An arginine on a strand of the target, a YgjP-like metallopeptidase domain-containing protein, gives this site its character: it offers a binder both a positive charge to pair with and a long side chain to lean against. All structures and binding effects described here are computed, not measured.

Target sequence: MGNQVRISDSTISYEVVYRNIKYPRLEFKTGELLLVLPKNYENQSNIIEKHKKWIHRRNAEIVAALEEARKKRLELKRTDKEFKQLIQSFVENISEELKIKINNIYYRKMKSKWGSCSSKKNLTINIILKYLPEDMVEYVIFHEMVHLIERKHNEYFWKIISNKFENYSEKEKSLFEYWFLIQEVNEIKPMR

Starting minibinder, 64 residues: MIDEELLSDEDALDLWDRFISDEDLASGQPVRFYDVEREELFRLELDDDGKPEAYYVYNDRLPF

Structure prediction before any mutation:
Amino acid sequence: MGNQVRISDSTISYEVVYRNIKYPRLEFKTGELLLVLPKNYENQSNIIEKHKKWIHRRNAEIVAALEEARKKRLELKRTDKEFKQLIQSFVENISEELKIKINNIYYRKMKSKWGSCSSKKNLTINIILKYLPEDMVEYVIFHEMVHLIERKHNEYFWKIISNKFENYSEKEKSLFEYWFLIQEVNEIKPMR
Amino acid sequence: MIDEELLSDEDALDLWDRFISDEDLASGQPVRFYDVEREELFRLELDDDGKPEAYYVYNDRLPF
């Protein structure tokens, strides 16, 4: 039995999970709608019906992102060796620019992030970043390495970002679109 | 333009107490969600020292 809500001509699927929490919440985790409920919560459909306009607007934004994503191209010819060399080169250049040091670079499949940078100066790269154009790869690396200067996404963080990437909002939007494009390709044409 | 605003420690602890389970904590990943009662968006995470933090989200286009 599927969980669905109908809004005008659209039908939106969602998942329900029960957690030891005090109040319900809605998430778009990796672009999917998730309703998280306190244990023993009843009348879950009332929450969905009450918030149909927000759900519809958010779903429309995801659909629009997918339409824009289809205009983009994935890098399908880059080898793992070429990818790692590209990452090393960006890390070296950015380290010089920001006057910081990276200790280790790790490559992992990550479910919800393009990458991360720990306070111990270890950079972890999501392997799906291999499929993005070089300018987007550079942006992700720069974004994560700036966290060695400012951990929080506050005004100071974005000031540093904007000094190198004036139109970082466009980069952030593109990352969102690439994320959905990669997920869509995996669902239709499984990648090896 | 500011897409997110860091909340006070008091507000952060209140949101964590209301919305975050032990299962969410074990994941170690940020939780971004819509508070259905307040009709507001928040992003909750732990800092490097494991301190609970929370952000009010103005624009839901930020990467996860």
């Amino acid at each position: 039995m599927g969980n669905q809500v109908r809004i005008s001509d659209s039908t939106i699927s969602y998942e329900v999970v029960y957690r030891n929490i005090k109040y319900p919440r809605l998430e778009f985790k990796t672009g999917e709608l998730l309703l998280v409920l306190p244990k023993n919560y009843e009348n879950q459909s009332n929450i969905i019906e009450k918030h149909k306009k927000w759900i519809h607007r958010r779903n429309a934004e995801i659909v629009a992102a997918l339409e824009e994503a289809r205009k983009k191209r994935l890098e399908l010819k880059r080898t793992d060796k070429e990818f790692k060399q590209l990452i090393q080169s960006f890390v070296e250049n950015i380290s010089e620019e920001l006057k910081i040091k990276i200790n280790n670079i790790y490559y992992r499949k990550m479910k919800s992030k393009w990458g991360s940078c720990s306070s111990k100066k270890n950079l972890t790269i999501n392997i799906i970043l291999k499929y993005l154009p070089e300018d987007m790869v550079e942006y992700v690396i720069f974004h994560e390495m700036v966290h060695l200067i400012e951990r929080k996404h506050n005004e100071y963080f974005w000031k540093i970002i904007s000094n190198k990437f004036e139109n970082y909002s466009e980069k952030e939007k593109s990352l969102f679109e690439y994320w959905f494009l990669i997920q869509e390709v995996n669902e239709i044409k499984p990648m090896r | 333009m500011i897409d997110e605003e860091l909340l006070s420690d008091e507000d952060a602890l209140d949101l964590w107490d209301r919305f975050i389970s032990d299962e969410d904590l074990a994941s170690g990943q940020p939780v971004r969600f819509y508070d259905v009662e307040r009709e507001e968006l928040f992003r909750l995470e732990l800092d490097d020292d494991g301190k609970p933090e929370a952000y009010y989200v103005y624009n839901d286009r930020l990467p996860f």

That arginine is target Arg25, and binder Phe19, Asp24 and Phe33 gather around it. Next door, binder Tyr34 pairs its backbone with that of target Leu26. Each trial mutates the working design, meaning the best binder so far.

## Trial 1: Glu39 and Leu41

For Glu39 to Gly with Leu41 to Thr, the predicted binding outcome against the working design is a wash. Shortening these strand residues removes the contact with target His51 and most of that with target Trp54. Binder Asp60 picks up a hydrogen bond to the same tryptophan, which may compensate. Neither mutation is kept.

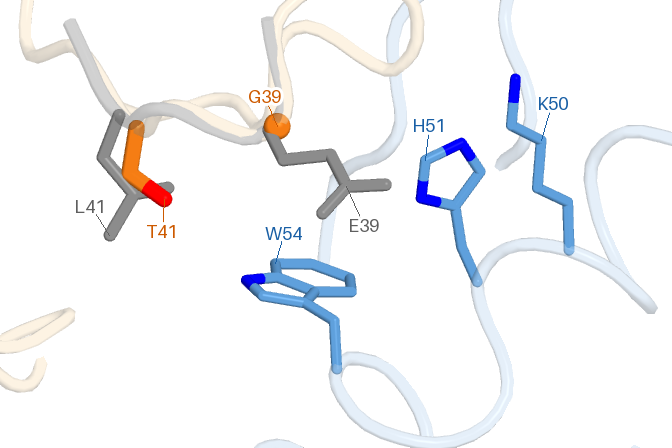
Leu41 to Thr and Glu39 to Gly, with old side chains gray, new ones orange, and target Lys50, His51 and Trp54 blue. Here and below, any dashes link polar atoms that lie close in one sampled model; some don't hold up in repeat predictions, and the text doesn't count them.

## Trial 2: Glu23 and Phe33

With Glu23 to Gln and Phe33 to Trp on the binder, computed affinity matches that of the working design, which stays. Gln23 rests against target Arg19 as the glutamate does, and the larger ring at 33 still lies against target Arg25, apparently adding little.

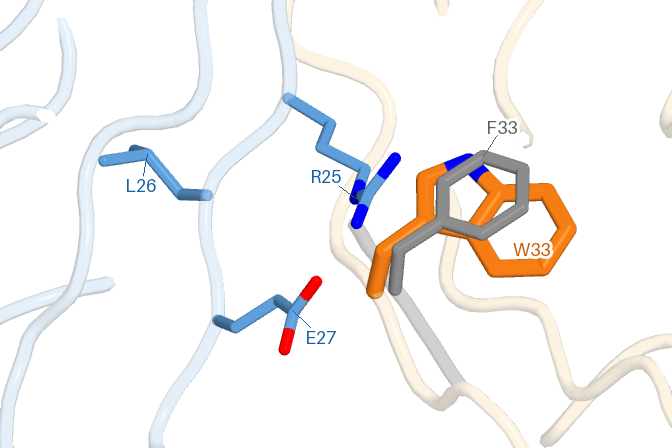
Phe33 to Trp beside target Arg25, Leu26 and Glu27.

## Trial 3: Phe19 and Arg43

The affinity of the Phe19 to Trp, Arg43 to Ser variant is estimated to be lower than the working design's. Trp19 adds contact with target Pro24, but neighboring binder Arg18 loses its backbone hydrogen bond to target Tyr23. Ser43 gives up the arginine's hydrogen bond to target His153. Either loss could be responsible, and both mutations are dropped.

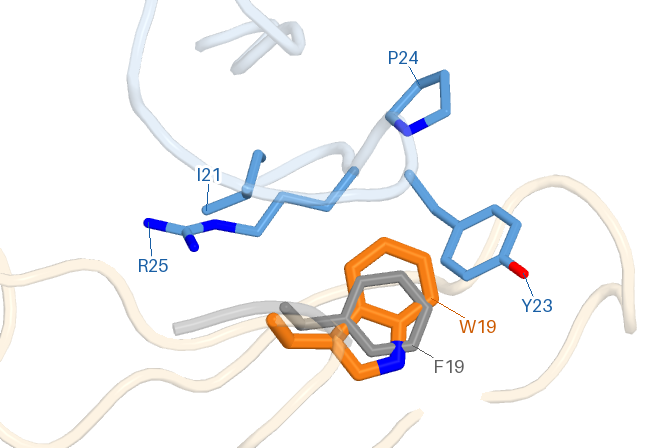
Phe19 to Trp near target Ile21, Tyr23, Pro24 and Arg25, with the old binder laid onto the new pose.

## Trial 4: Glu23 and Asp24

With Glu23 to Tyr and Asp24 to Tyr, predicted binding trails far behind the working design, and the variant cannot be placed reliably on the target. These helix mutations remove negative charge beside target Arg19 and Arg25. Tyrosine cannot replace Asp24's salt bridges to those arginines, a plausible cause that this pair does not isolate.

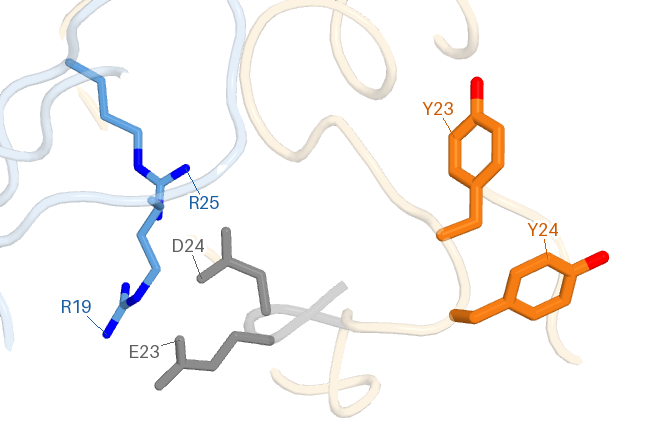
Asp24 to Tyr and Glu23 to Tyr near target Arg19 and Arg25, with the variant laid onto the earlier design's pose.

## Trial 5: Arg18 and Gln29

Consider Arg18 to Glu with Gln29 to His. Predicted binding hardly changes, so the working design stands. Position 18 bonds to target Lys22 and Tyr23 through its backbone, which probably explains why reversing its charge is tolerated. His29 loses the glutamine's hydrogen bond to target Ser112 and only grazes that loop.

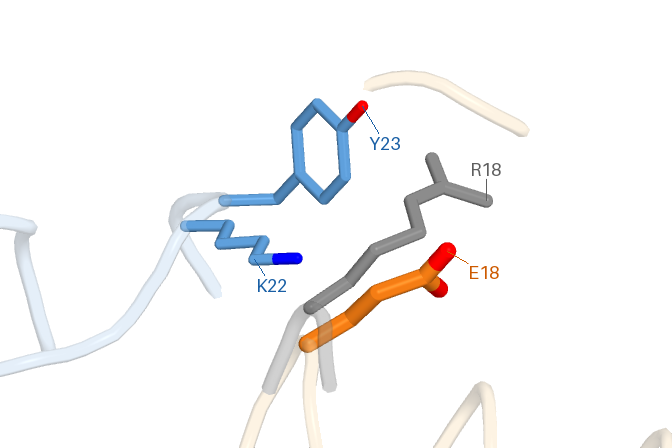
Arg18 to Glu beside target Lys22 and Tyr23.

## Trial 6: Glu23, Tyr34 and Asp48

If we introduce Glu23 to Val, Tyr34 to Phe and Asp48 to Ser, we see steady predicted binding, and none is kept. Phe34 loses the hydrogen bond to target His51 but still nestles against target Leu26, His51 and Trp54, suggesting that the ring matters more than the hydroxyl. Val23 still meets target Arg19, while Ser48 trades a salt bridge to target Arg151 for simple contact with it and target His147.

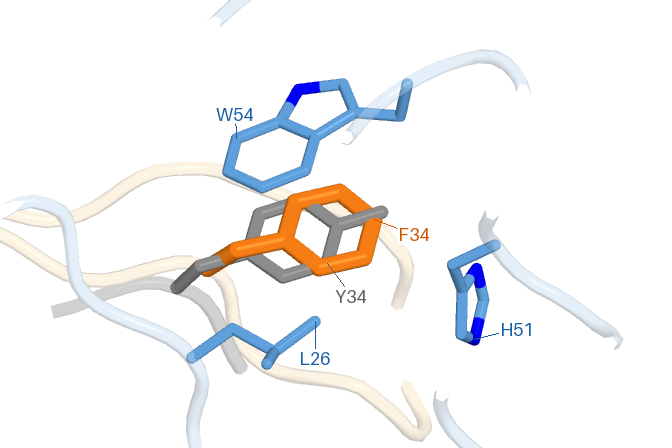
Tyr34 to Phe among target Leu26, His51 and Trp54.

## Trial 7: Ile2 and Asn59

For Ile2 to Lys with Asn59 to Lys, the computed result is a draw, leaving the working design in place. Ile2 rests on target Glu155, whereas lysine only brushes it despite the complementary charge. Loop position 59 has no lasting target contact with either side chain.

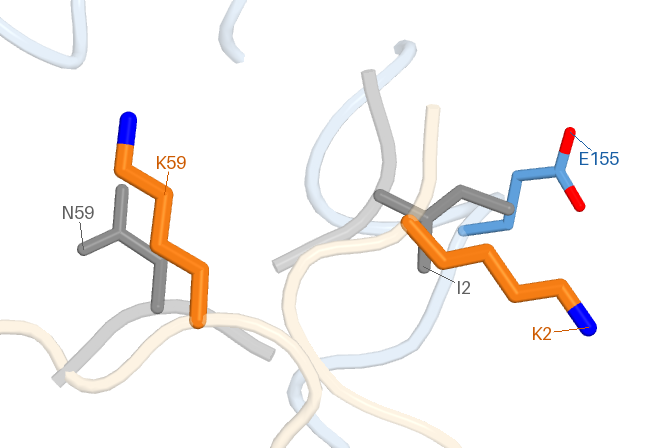
Ile2 to Lys and Asn59 to Lys, shown with target Glu155.

## Trial 8: Phe19 and Gln29

With Phe19 to Leu and Gln29 to Glu, predicted affinity rises above the working design's. Leu19 keeps the contact with target Tyr23 and the backbone hydrogen bond to target Arg25, while binder Ile20 takes over the packing against that arginine. Glu29 retains the hydrogen bond to target Ser112, and its charge may suit that lysine-rich loop. Farther off, binder Asp48 bonds to target Ser119 and binder Pro63 meets target Trp114. Neither mutation can claim the gain alone, and both enter the working design.

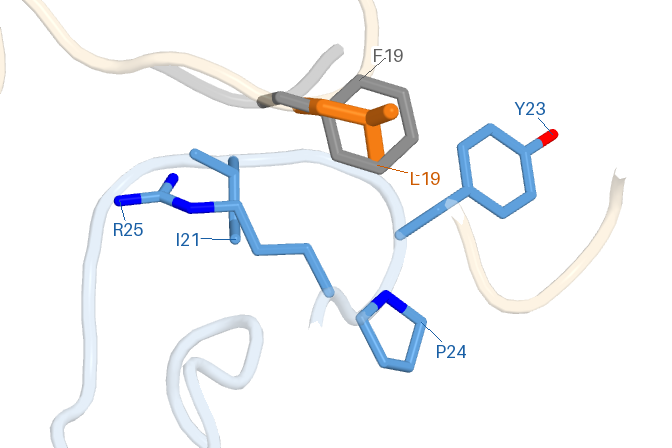
Phe19 to Leu near target Ile21, Tyr23, Pro24 and Arg25.

## Trial 9: Asp24 and Leu62

The affinity of the Asp24 to Leu, Leu62 to Ala variant is estimated to be far below the working design's. Asp24 forms salt bridges with target Arg19 and Arg25, whereas leucine makes no stable contact. Position 62 only skims the target before and after, so the missing carboxylate is the likelier cause, in agreement with trial 4.

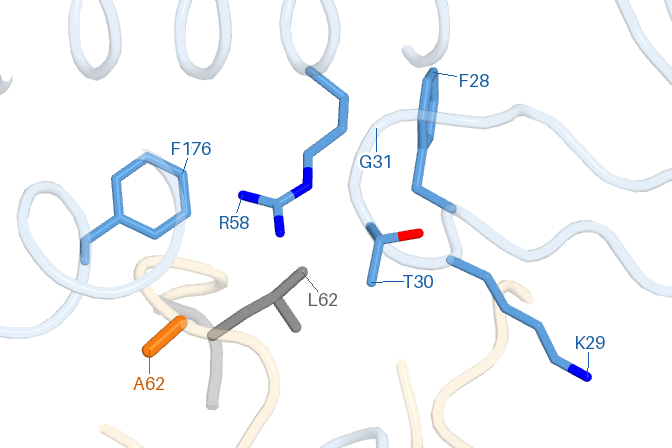
Leu62 to Ala near target Phe28, Thr30, Arg58 and Phe176.

## Trial 10: Glu4, Ile20 and Val36

With Glu4 to Asp, Ile20 to Leu and Val36 to Pro, modelled binding resembles that of the working design, which is retained. Asp4 loses only a faint contact with target His153, and Leu20 still leans on target Arg25. Pro36 lets go of target Leu26 but stays against target Pro24, Arg25 and His51, largely preserving this loop's fit.

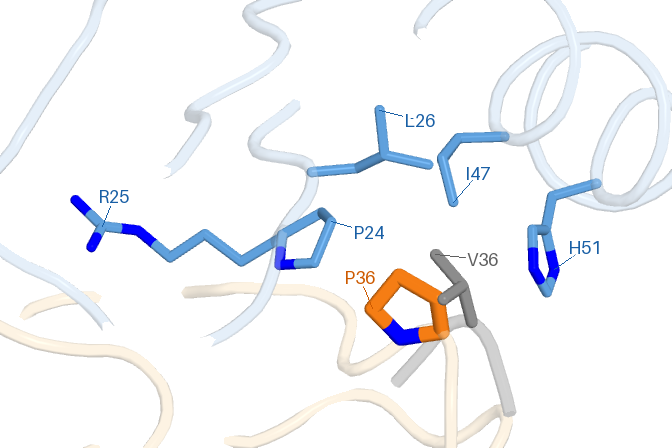
Val36 to Pro among target Pro24, Arg25, Leu26, Ile47 and His51.

## Trial 11: Ser21, Tyr34 and Phe64

Now take Ser21 to Asn, Tyr34 to Leu and Phe64 to Asp. Together they badly hurt predicted binding, leaving no trustworthy bound arrangement. In the working design Ser21 is peripheral, but Tyr34 lies against target Leu26, His51 and Trp54, and Phe64 against target Trp114, His143, Glu172 and Leu175. Losing either ring could be costly, as could placing an acid near that glutamate.

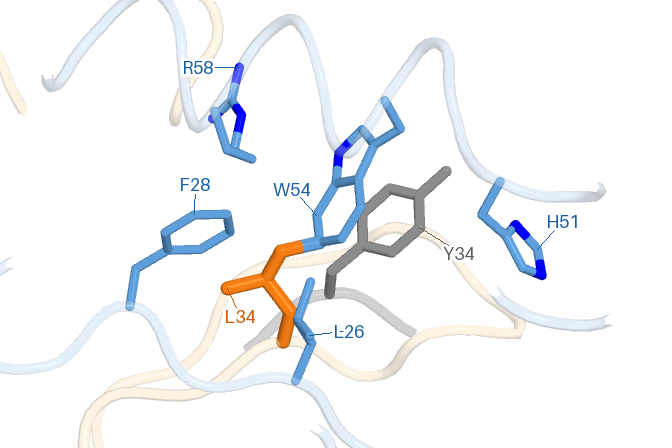
Tyr34 to Leu near target Leu26, Phe28, His51, Trp54 and Arg58.

## Trial 12: Leu19, Tyr34 and Arg61

If we introduce Leu19 to Ile, Tyr34 to Thr and Arg61 to Val, we see much looser predicted binding, with no dependable structure to inspect. Threonine is probably too small to replace the ring at 34. However, beta-branched isoleucine may also strain the binder helix beside target Tyr23, and valine is unlikely to reach target Glu172 as Arg61 does.

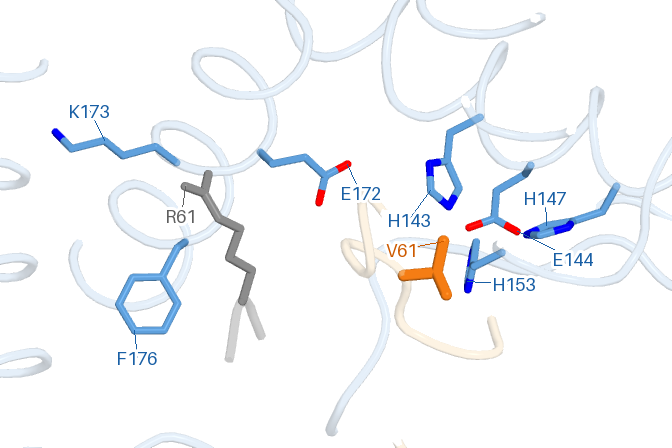
Arg61 to Val near target His143, Glu172 and Phe176, with the variant laid onto the earlier design's pose.

## Trial 13: Phe33 and Val36

For Phe33 to Met with Val36 to Pro, the predicted outcome is neither gain nor loss, and the working design stays. Methionine takes the ring's place against target Arg25, so that contact seems not to require an aromatic. Pro36 again releases target Leu26 while keeping its other neighbors.

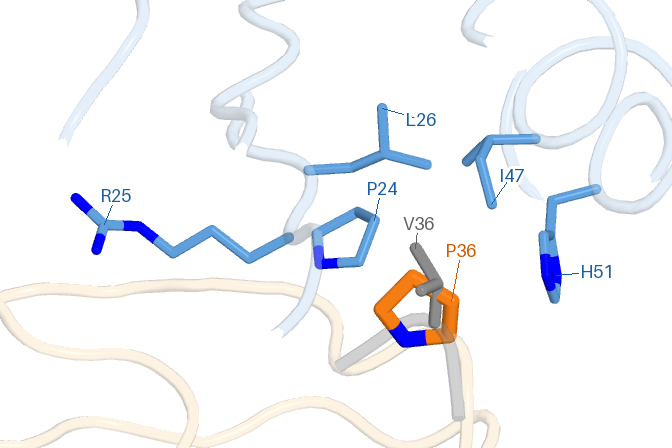
Val36 to Pro with target Pro24, Arg25, Leu26, Ile47 and His51.

## Trial 14: Phe33, Asp60 and Arg61

With Phe33 to His, Asp60 to Asn and Arg61 to Lys, computed affinity falls far below the working design's. His33 adds a hydrogen bond to target Arg25, but neutral Asn60 loses the salt bridge to target Arg58, and position 61 moves from target Glu172 to target Glu61. The whole binder shifts, separating its Leu19 from target Tyr23 and breaking its Glu29 bond to target Ser112. No single mutation can be blamed.

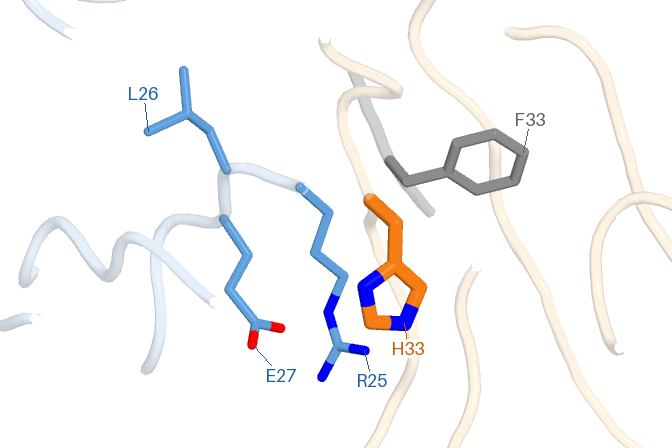
Phe33 to His beside target Arg25, Leu26 and Glu27.

## Trial 15: Met1, Ser27 and Pro63

The affinity of the variant with Met1 to Arg, Ser27 to Asp and Pro63 to Leu is estimated to be higher than the working design's. Arg1 exchanges a backbone hydrogen bond to target Tyr168 for packing against target Trp158 and Tyr168, plus a salt bridge to target Glu172. Position 27, previously unengaged, pairs with target Lys111, and nearby binder Glu29 now pairs with target Arg108. Leu63 stays against target Trp179 and gains a backbone hydrogen bond with target Trp114, perhaps because leucine has the amide hydrogen that proline lacks. Each may contribute, and all three are carried forward.

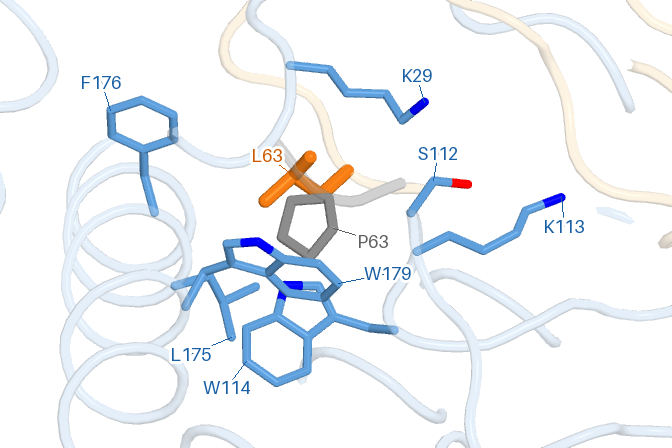
Pro63 to Leu near target Trp114, Leu175, Phe176 and Trp179.

## Trial 16: Glu4, Phe33 and Asp60

With Glu4 to Asp, Phe33 to Met and Asp60 to Glu, predicted binding resembles the working design's, so none is adopted. Asp4 still bonds to target His153, and Met33 still meets target Arg25. Glu60 keeps the salt bridge to target Arg58, adds another to target Arg57 and bonds to target Trp54. Its approach to like-charged target Glu61, and binder Glu29's lost pairing with target Arg108, may offset those additions.

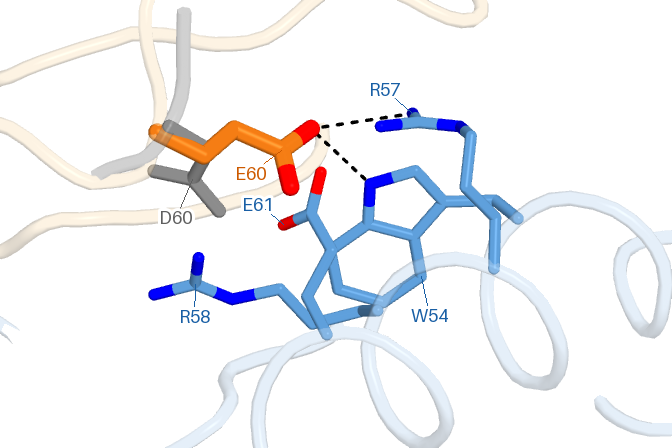
Asp60 to Glu among target Trp54, Arg57, Arg58 and Glu61.

## The resulting design

The best design comes from trial 15 and is predicted to bind far better than the start. It carries Met1 to Arg, Phe19 to Leu, Ser27 to Asp, Gln29 to Glu and Pro63 to Leu.

Final sequence: RIDEELLSDEDALDLWDRLISDEDLADGEPVRFYDVEREELFRLELDDDGKPEAYYVYNDRLLF

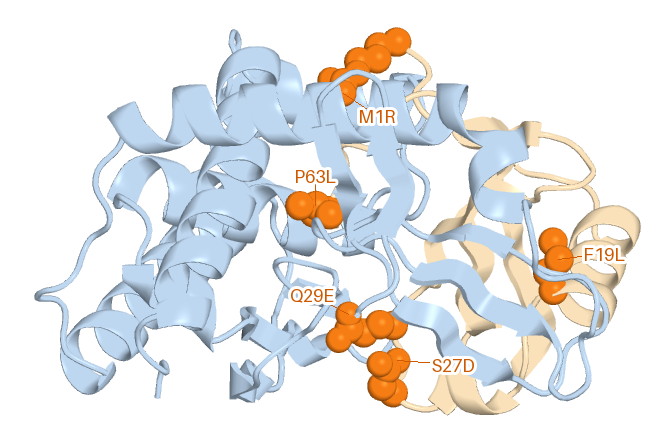
The whole final complex, with the target pale blue, the binder pale orange and side chains that differ from the start as orange spheres.

The predictions favor binder acids facing the target's basic residues: most clearly Asp24 at target Arg19 and Arg25, then Asp27 and Glu29 at target Lys111 and Arg108, and Asp or Glu at 60 for target Arg58. They also favor Tyr or Phe at binder position 34, leucines at 19 and 63, Phe64 against target Trp114, and Arg1 reaching target Glu172. Backbone hydrogen bonds to target Lys22, Tyr23, Leu26 and Trp114 complete the interface.

Binder position 33 accepts Phe, Trp or Met, and positions 18, 23 and 36 allow some variety. Because the mutations come in groups, individual preferences remain inferences, but the predictions argue against removing the charge at 24 or 60, losing the ring at 34 or 64, or enlarging 19 to tryptophan.